# Side-chain swaps in a minibinder against a DUF1643 protein

The target is a DUF1643 domain-containing protein from Flavobacteriaceae.

Target sequence: MKAKFISLPENNPNFRYYLGKKGKNNLLVVALNPSTANVHKHDGTSDNIEKITAVNGFDGWLLFNLSPQRTQYPYLLGLEPKIKMLEQNRHFLNQFLKDNDWSIGSVWLAWGNNINLRHYLKEEALHVLSKIRDLNLNIYCIKLTGTGHPYHPSKQSVNRYVGPIDKIEFHPFEIDSYIKKLKQN

Starting minibinder: MTIVEFFKKFYEENKDKILDIEVNSVDGNSHAHIFVRKDKISKEEILKKVKEAIKKEFGLEKYPLQIIDEEEDLYLVEVVFKKELVKKIEKNQ

Here is the predicted structure of the unmutated complex.
Amino acid sequence: MKAKFISLPENNPNFRYYLGKKGKNNLLVVALNPSTANVHKHDGTSDNIEKITAVNGFDGWLLFNLSPQRTQYPYLLGLEPKIKMLEQNRHFLNQFLKDNDWSIGSVWLAWGNNINLRHYLKEEALHVLSKIRDLNLNIYCIKLTGTGHPYHPSKQSVNRYVGPIDKIEFHPFEIDSYIKKLKQN
Amino acid sequence: MTIVEFFKKFYEENKDKILDIEVNSVDGNSHAHIFVRKDKISKEEILKKVKEAIKKEFGLEKYPLQIIDEEEDLYLVEVVFKKELVKKIEKNQ
Repeated sequence: MKAKFISLPENNPNFRYYLGKKGKNNLLVVALNPSTANVHKHDGTSDNIEKITAVNGFDGWLLFNLSPQRTQYPYLLGLEPKIKMLEQNRHFLNQFLKDNDWSIGSVWLAWGNNINLRHYLKEEALHVLSKIRDLNLNIYCIKLTGTGHPYHPSKQSVNRYVGPIDKIEFHPFEIDSYIKKLKQN
Repeated sequence: MTIVEFFKKFYEENKDKILDIEVNSVDGNSHAHIFVRKDKISKEEILKKVKEAIKKEFGLEKYPLQIIDEEEDLYLVEVVFKKELVKKIEKNQ
């Protein structure tokens, strides 16, 4: 029997800290922010995440975002950080990184160029990058954008700019040089 | 005039260059998103035109104004009036 999706909160239109499906070999995925278009777990982006993770040898996945705030489009994220929400997001991520049952050993970075939309997205990315480097996790992306950011698996762009879903492979991500890049901007 | 009426007028006056303008309230701030036809006006010219129109109508010179996205045939301009400024604009109407 397939494990049911987990989500926190389960059905909130304004935010989501995480969405996942636990397996024996679990991959952490870190994207930009969740959409308001999908309060259910079975939309185009989560479908792509599930397919790509399976093709690359993972039977479970856990999706976090740099911001847990749901917006219809990333450009609707507020100028000011919601400090308590971002702190709570970091708290839950850190709990899963320590969780012996999920046993996260690998991370797929997937936030795209929209990391540049708000100053606090870069700060959240640096926090995540510091944690996964300190834990010496295997770190992947599916492609780099033209400006050197880890590609987002959007429904429309993946087949056009990365490749057919069943052929997409993870590539090692050069974390130290990327951290330098974020700090210079 | 109101922020919404201003951007509606700005859209109507620039229909040949602008595909659409969305105005949204985000945490009490007013976010305007201007979807600009790439082949009709340069980034520099539209930013100048927006800045001049806002100065003329509201007397404002300091607020976030930038290109936040670019696609094949359009780019996206964002103007943000923070909630304190929104209140000031609405009071002075």

All structures and binding effects described here are computed, and none is measured.

## 1. p.Phe35Tyr

Binder Phe35, on strand 2, rests against target Tyr75. The swap is predicted to be very harmful, and the candidate has no reliable placement on the target. Tyrosine adds only a hydroxyl, so this spot may lack room or a partner for a polar group.

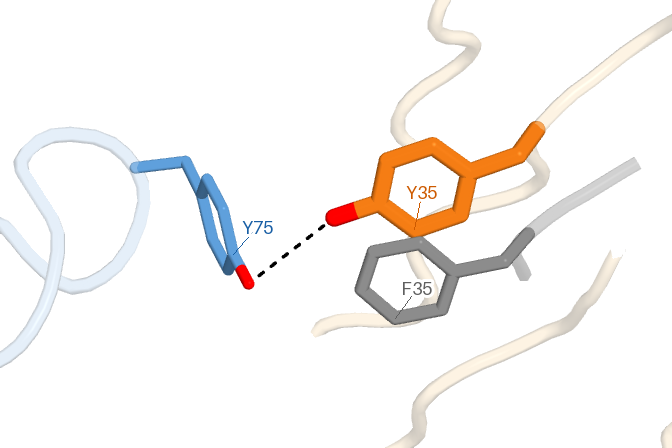
The p.Phe35Tyr swap beside target Tyr75, with the old side chain gray, the new one orange and the target blue. Each close-up shows one of several predicted models, with close polar atoms joined by dashes; the text counts only contacts that most of the models share.

## 2. p.Phe35Ile

The same ring on target Tyr75 becomes a branched aliphatic side chain. Predicted binding is sharply reduced, with no dependable model of the complex. Hydrophobicity alone seems insufficient, and the flat shape of phenylalanine probably matters.

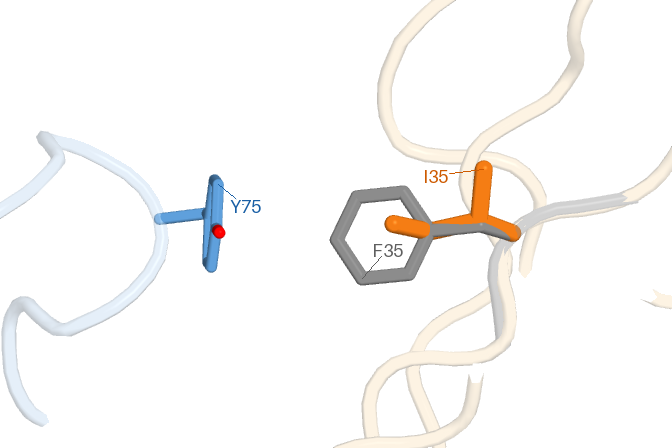
The p.Phe35Ile swap and target Tyr75, overlaid on the earlier pose.

## 3. p.His33Leu + p.Glu72Gln

Binder His33, on strand 2, also lies against target Tyr75, while the binder's loop residue Glu72 has no stable contact. The pair is computed to be strongly unfavorable, leaving the binding position uncertain. Losing the histidine ring is a plausible cause, but the two effects cannot be separated.

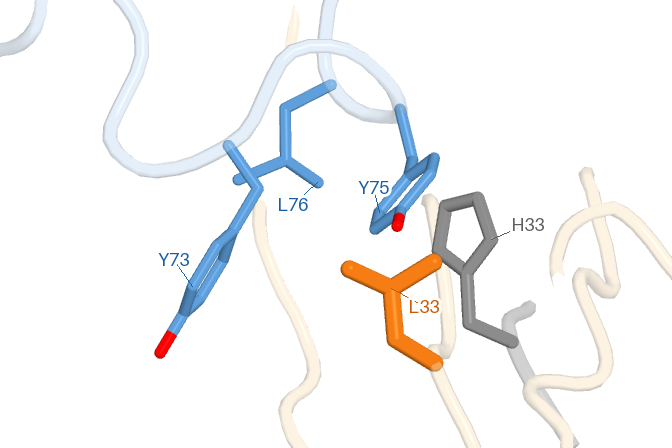
The p.His33Leu swap with target Tyr73, Tyr75 and Leu76.

## 4. p.Asn24Gly

On strand 1, binder Asn24 leans on target Leu76. The candidate is predicted to bind much more weakly, and no convincing complex emerges. Glycine removes the contacting side chain and may also loosen the strand.

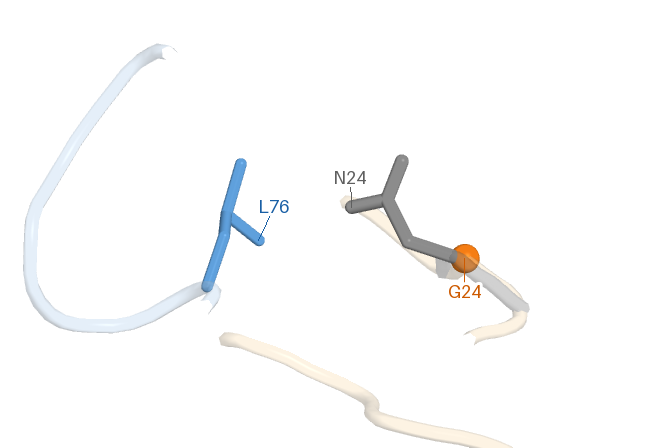
The p.Asn24Gly swap and target Leu76, superposed on the earlier pose.

## 5. p.Glu22Tyr + p.Val80Phe

Binder Glu22, on strand 1, grazes target Tyr75, and binder Val80, on strand 4, sits against target Leu79. Together the swaps are predicted to be very harmful. The new contacts are uncertain, though either bulky ring could crowd the interface.

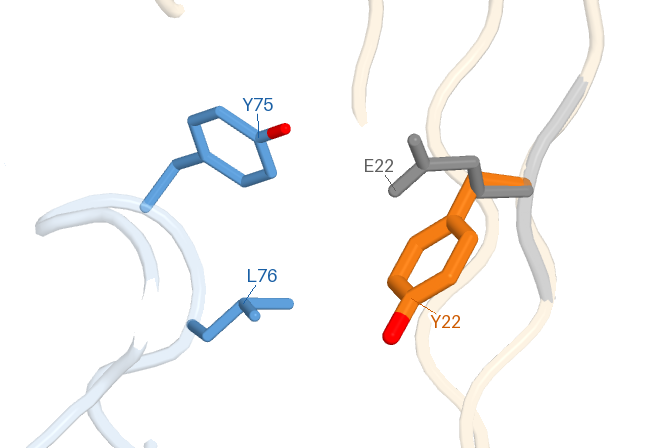
The p.Glu22Tyr swap with target Tyr75 and Leu76, overlaid on the earlier pose.

## 6. p.Glu78Asp

Binder Glu78, on strand 4, forms a salt bridge with target Arg118. Predicted binding is greatly reduced, and the binder cannot be placed reliably. Aspartate keeps the charge but is one methylene shorter, which suggests that reach matters.

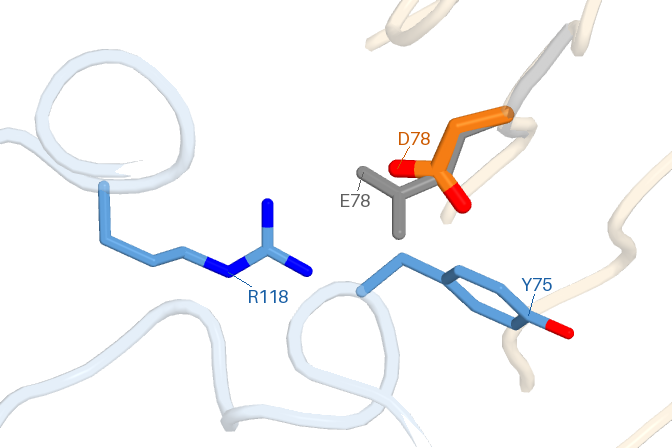
The p.Glu78Asp swap with target Tyr75 and Arg118, superposed on the earlier pose.

## 7. p.His31Thr + p.Phe35Ser

On strand 2, binder His31 brushes target Tyr75, Leu77, Leu79 and Arg118, while binder Phe35 presses on target Tyr75. The combination is computed to be highly unfavorable and gives no trustworthy complex. Given the earlier swaps at binder position 35, losing that ring may be enough, although threonine could contribute.

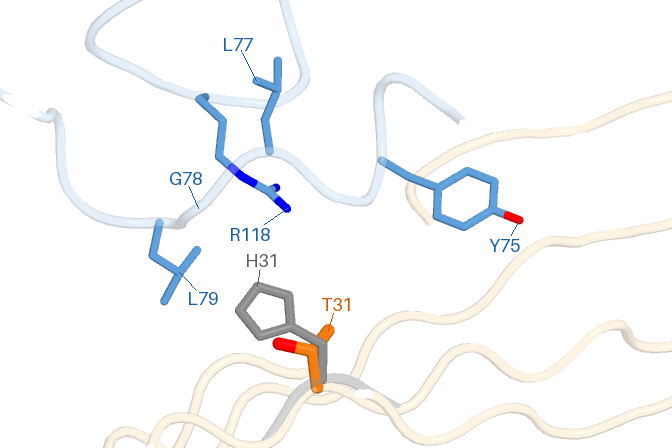
The p.His31Thr swap with target Tyr75, Leu77, Leu79 and Arg118, overlaid on the earlier pose.

## 8. p.Glu78Ile

An uncharged side chain replaces the binder glutamate that pairs with target Arg118. This candidate is predicted to bind far more weakly, with no well-defined position. Isoleucine suits a strand but cannot form a salt bridge, which is the likely problem.

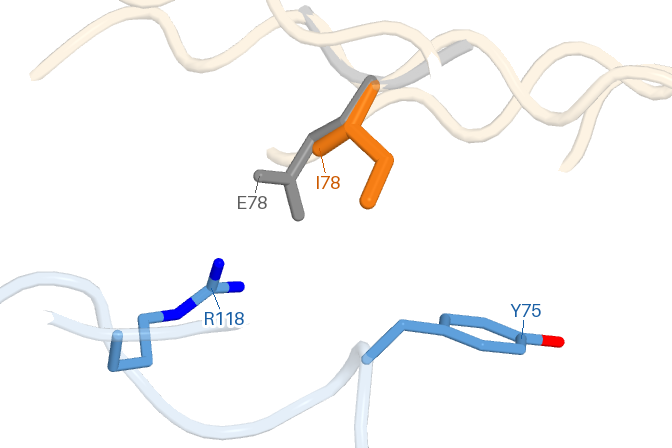
The p.Glu78Ile swap with target Tyr75 and Arg118, superposed on the earlier pose.

## 9. p.His33Phe

Binder His33, against target Tyr75, becomes a larger, nonpolar ring. The swap is predicted to be very harmful, and the interface is left unresolved. Aromatic character is apparently not enough, so histidine's size or hydrogen-bonding nitrogens may be needed.

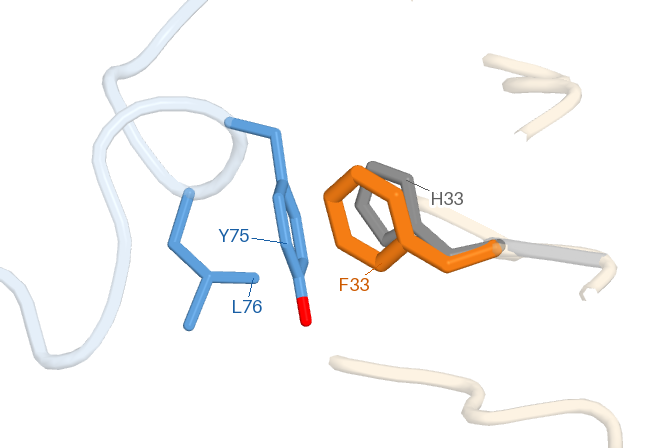
The p.His33Phe swap beside target Tyr75 and Leu76.

## 10. p.Leu19Glu + p.Asp20Arg

Binder Leu19 and Asp20 lie on strand 1, and neither touches the target consistently. Predicted binding is greatly improved, and this candidate replaces the starting design as the current lead.

Neither new residue makes a stable contact, but binder Gln66 gains a hydrogen bond to the backbone of target Leu117. Direct contacts at the swapped sites do not explain the gain. Either swap might act indirectly, through charge distribution or the seating of the sheet.

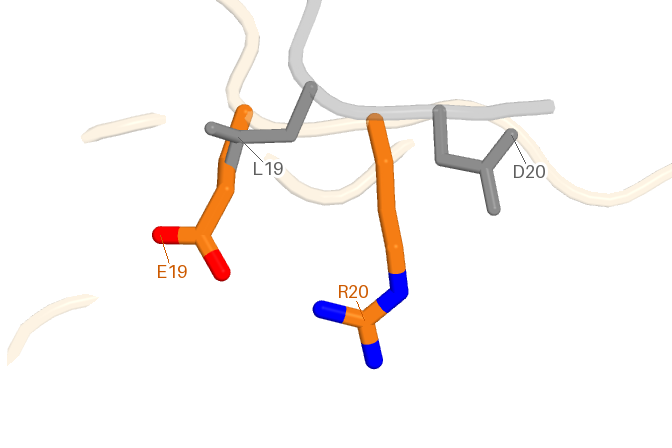
The p.Leu19Glu + p.Asp20Arg swaps, with no target residue near enough to draw.

## 11. p.Lys17Leu + p.Lys82Asp

Binder Lys17, in helix 1, has no lasting target contact, and binder Lys82, in a loop, skims target Leu79. The pair is computed to be unfavorable against the current lead and is not kept.

Neither new residue holds a contact, and binder Gln66 loses its hydrogen bond to target Leu117. Removing two positive charges and adding a negative one may shift how the binder sits.

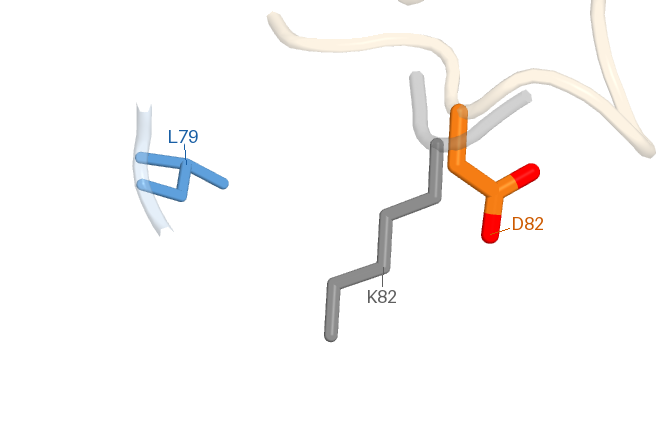
The p.Lys82Asp swap near target Leu79.

## 12. p.Glu78Lys

This swap reverses the charge of binder Glu78, the partner of target Arg118. Predicted binding is severely reduced, with no credible bound arrangement. Lysine probably trades attraction for repulsion. With the aspartate and isoleucine results, this points to a need for both negative charge and length.

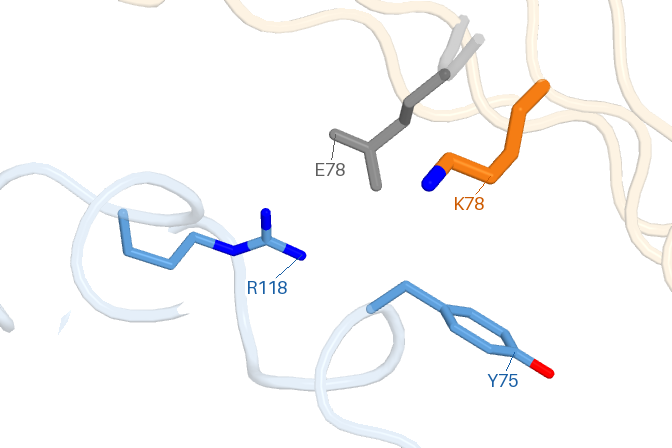
The p.Glu78Lys swap with target Tyr75 and Arg118.

## 13. p.Gln66Leu

In the current lead, Gln66 on strand 3 hydrogen-bonds to the backbone of target Leu117. The swap is predicted to be helpful and joins p.Leu19Glu + p.Asp20Arg in the current lead.

Binder Leu66 now nestles against target Leu117. This nonpolar contact seems to outweigh the loss of both the hydrogen bond and a salt bridge between binder Asp27 and target Lys82.

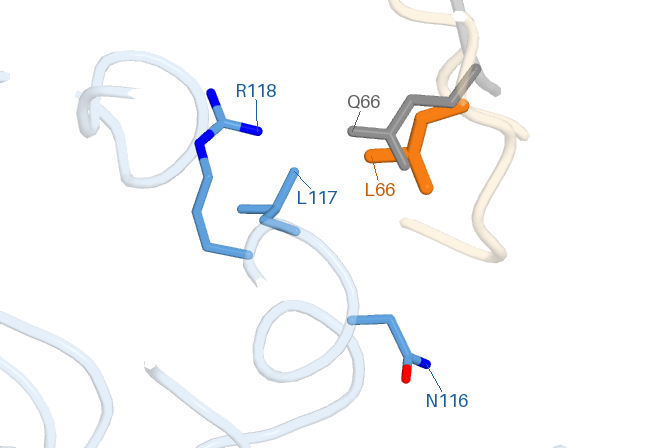
The p.Gln66Leu swap with target Asn116, Leu117 and Arg118.

## 14. p.Glu71Arg + p.Glu78Asp

Binder Glu71, on strand 3, lightly contacts target Ser157 and Tyr161, while binder Glu78 pairs with target Arg118. The candidate is predicted to bind much more weakly than the current lead, and its placement is unreliable. Aspartate alone gives a similar result in candidate 6, so it may suffice here, leaving the arginine's effect unknown.

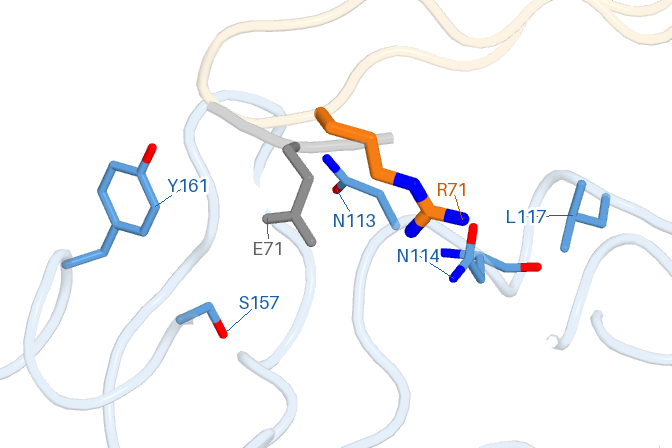
The p.Glu71Arg swap with target Asn113, Asn114, Leu117, Ser157 and Tyr161, overlaid on the earlier pose.

## 15. p.Arg20Glu + p.His31Gln

In the current lead, binder Arg20 just reaches target Tyr75, and binder His31 rests on target Leu79. These swaps are computed to be strongly unfavorable.

Binder Glu20 has no stable contact, and binder Gln31 only grazes target Tyr75, Leu79 and Arg118. Binder Val26 stops packing against target Leu76, although binder Glu72 gains contact with target Tyr151. Looser packing on the two leucines may be responsible, but the charge reversal could also contribute.

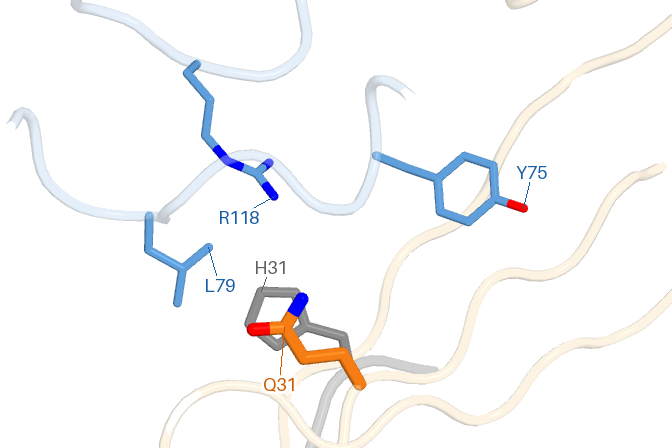
The p.His31Gln swap with target Tyr75, Leu79 and Arg118.

## 16. p.Arg20Lys

Binder Arg20, in glancing contact with target Tyr75, becomes another positive residue. Predicted binding is essentially unchanged, and the current lead keeps arginine. Lysine makes no consistent contact, so arginine's light touch probably adds little, though their shared charge may matter.

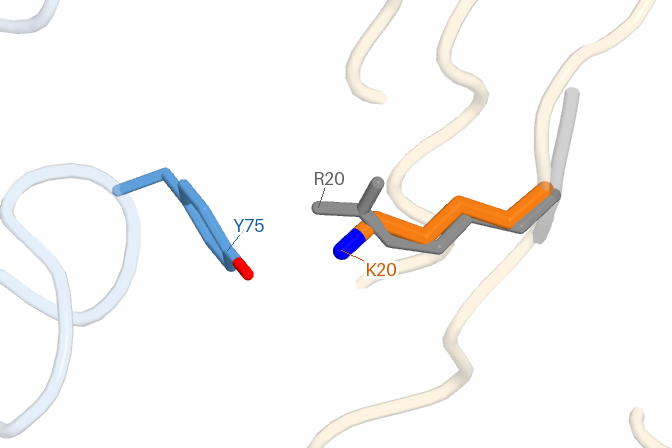
The p.Arg20Lys swap near target Tyr75.

## 17. p.His31Arg + p.Val80Leu

Binder His31 and Val80 both lie against target Leu79. The pair is predicted to be very harmful and is not carried forward.

Both new residues keep that contact. Binder Arg31 adds hydrogen bonds to the backbone of target Leu76 and Leu77, and binder Asp73 gains one to target Tyr161. However, the new arginine sits close to target Arg118, and binder Val26 loses its packing with target Leu76. Repulsion and disturbed packing may outweigh the added bonds, though neither swap is tested alone.

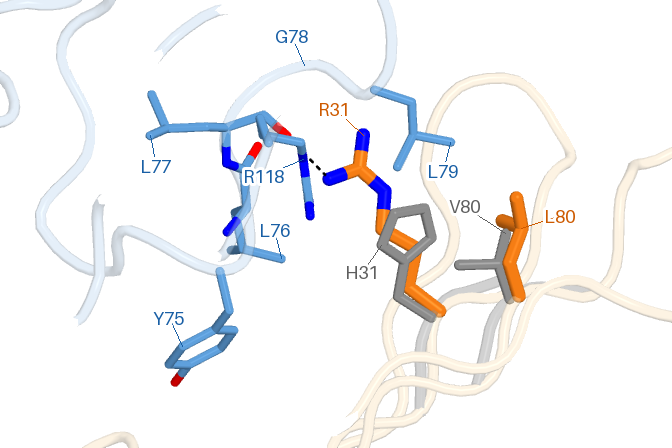
The p.His31Arg + p.Val80Leu swaps with target Tyr75 through Leu79 and Arg118.

## The best design and what the predictions favor

Candidate 13 is the best overall. It carries p.Leu19Glu + p.Asp20Arg + p.Gln66Leu and is predicted to bind much more tightly than the starting design, with a confidently modelled interface.

Final sequence: MTIVEFFKKFYEENKDKIERIEVNSVDGNSHAHIFVRKDKISKEEILKKVKEAIKKEFGLEKYPLLIIDEEEDLYLVEVVFKKELVKKIEKNQ

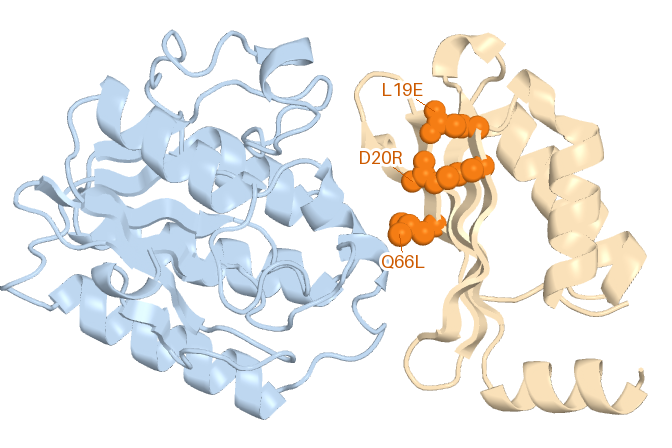
The final complex, with the target pale blue, the binder pale orange and side chains changed from the start as orange spheres.

The predictions favor a sheet that fits closely around target Tyr75. Binder Glu22, His33, Phe35 and Leu76 all lie against it, with Glu22 hydrogen-bonding to it and His33 to its backbone. Histidine at binder position 33 and phenylalanine at 35 are preferred even over similar rings. Nearby, binder Asn24 and Val26 cover target Leu76, and binder His31 and Val80 cover target Leu79, all with modestly sized side chains.

Target Arg118 is best matched by glutamate at binder position 78, and target Leu117 by the nonpolar binder residues Leu66 and Ile68. Binder Asp69 extends the interface to target Asn113 and Thr147, and binder Glu72 to target Tyr161. At the margin, binder Glu19 is favored in combination with arginine or lysine at position 20.

On the binder, the predictions argue against shortening, neutralizing or reversing the charge of Glu78, replacing the rings at 33 and 35, and putting glycine at 24. Less firmly, since the evidence comes from paired swaps, they also discourage extra bulk at 80 and replacing His31, including with a positive charge next to target Arg118.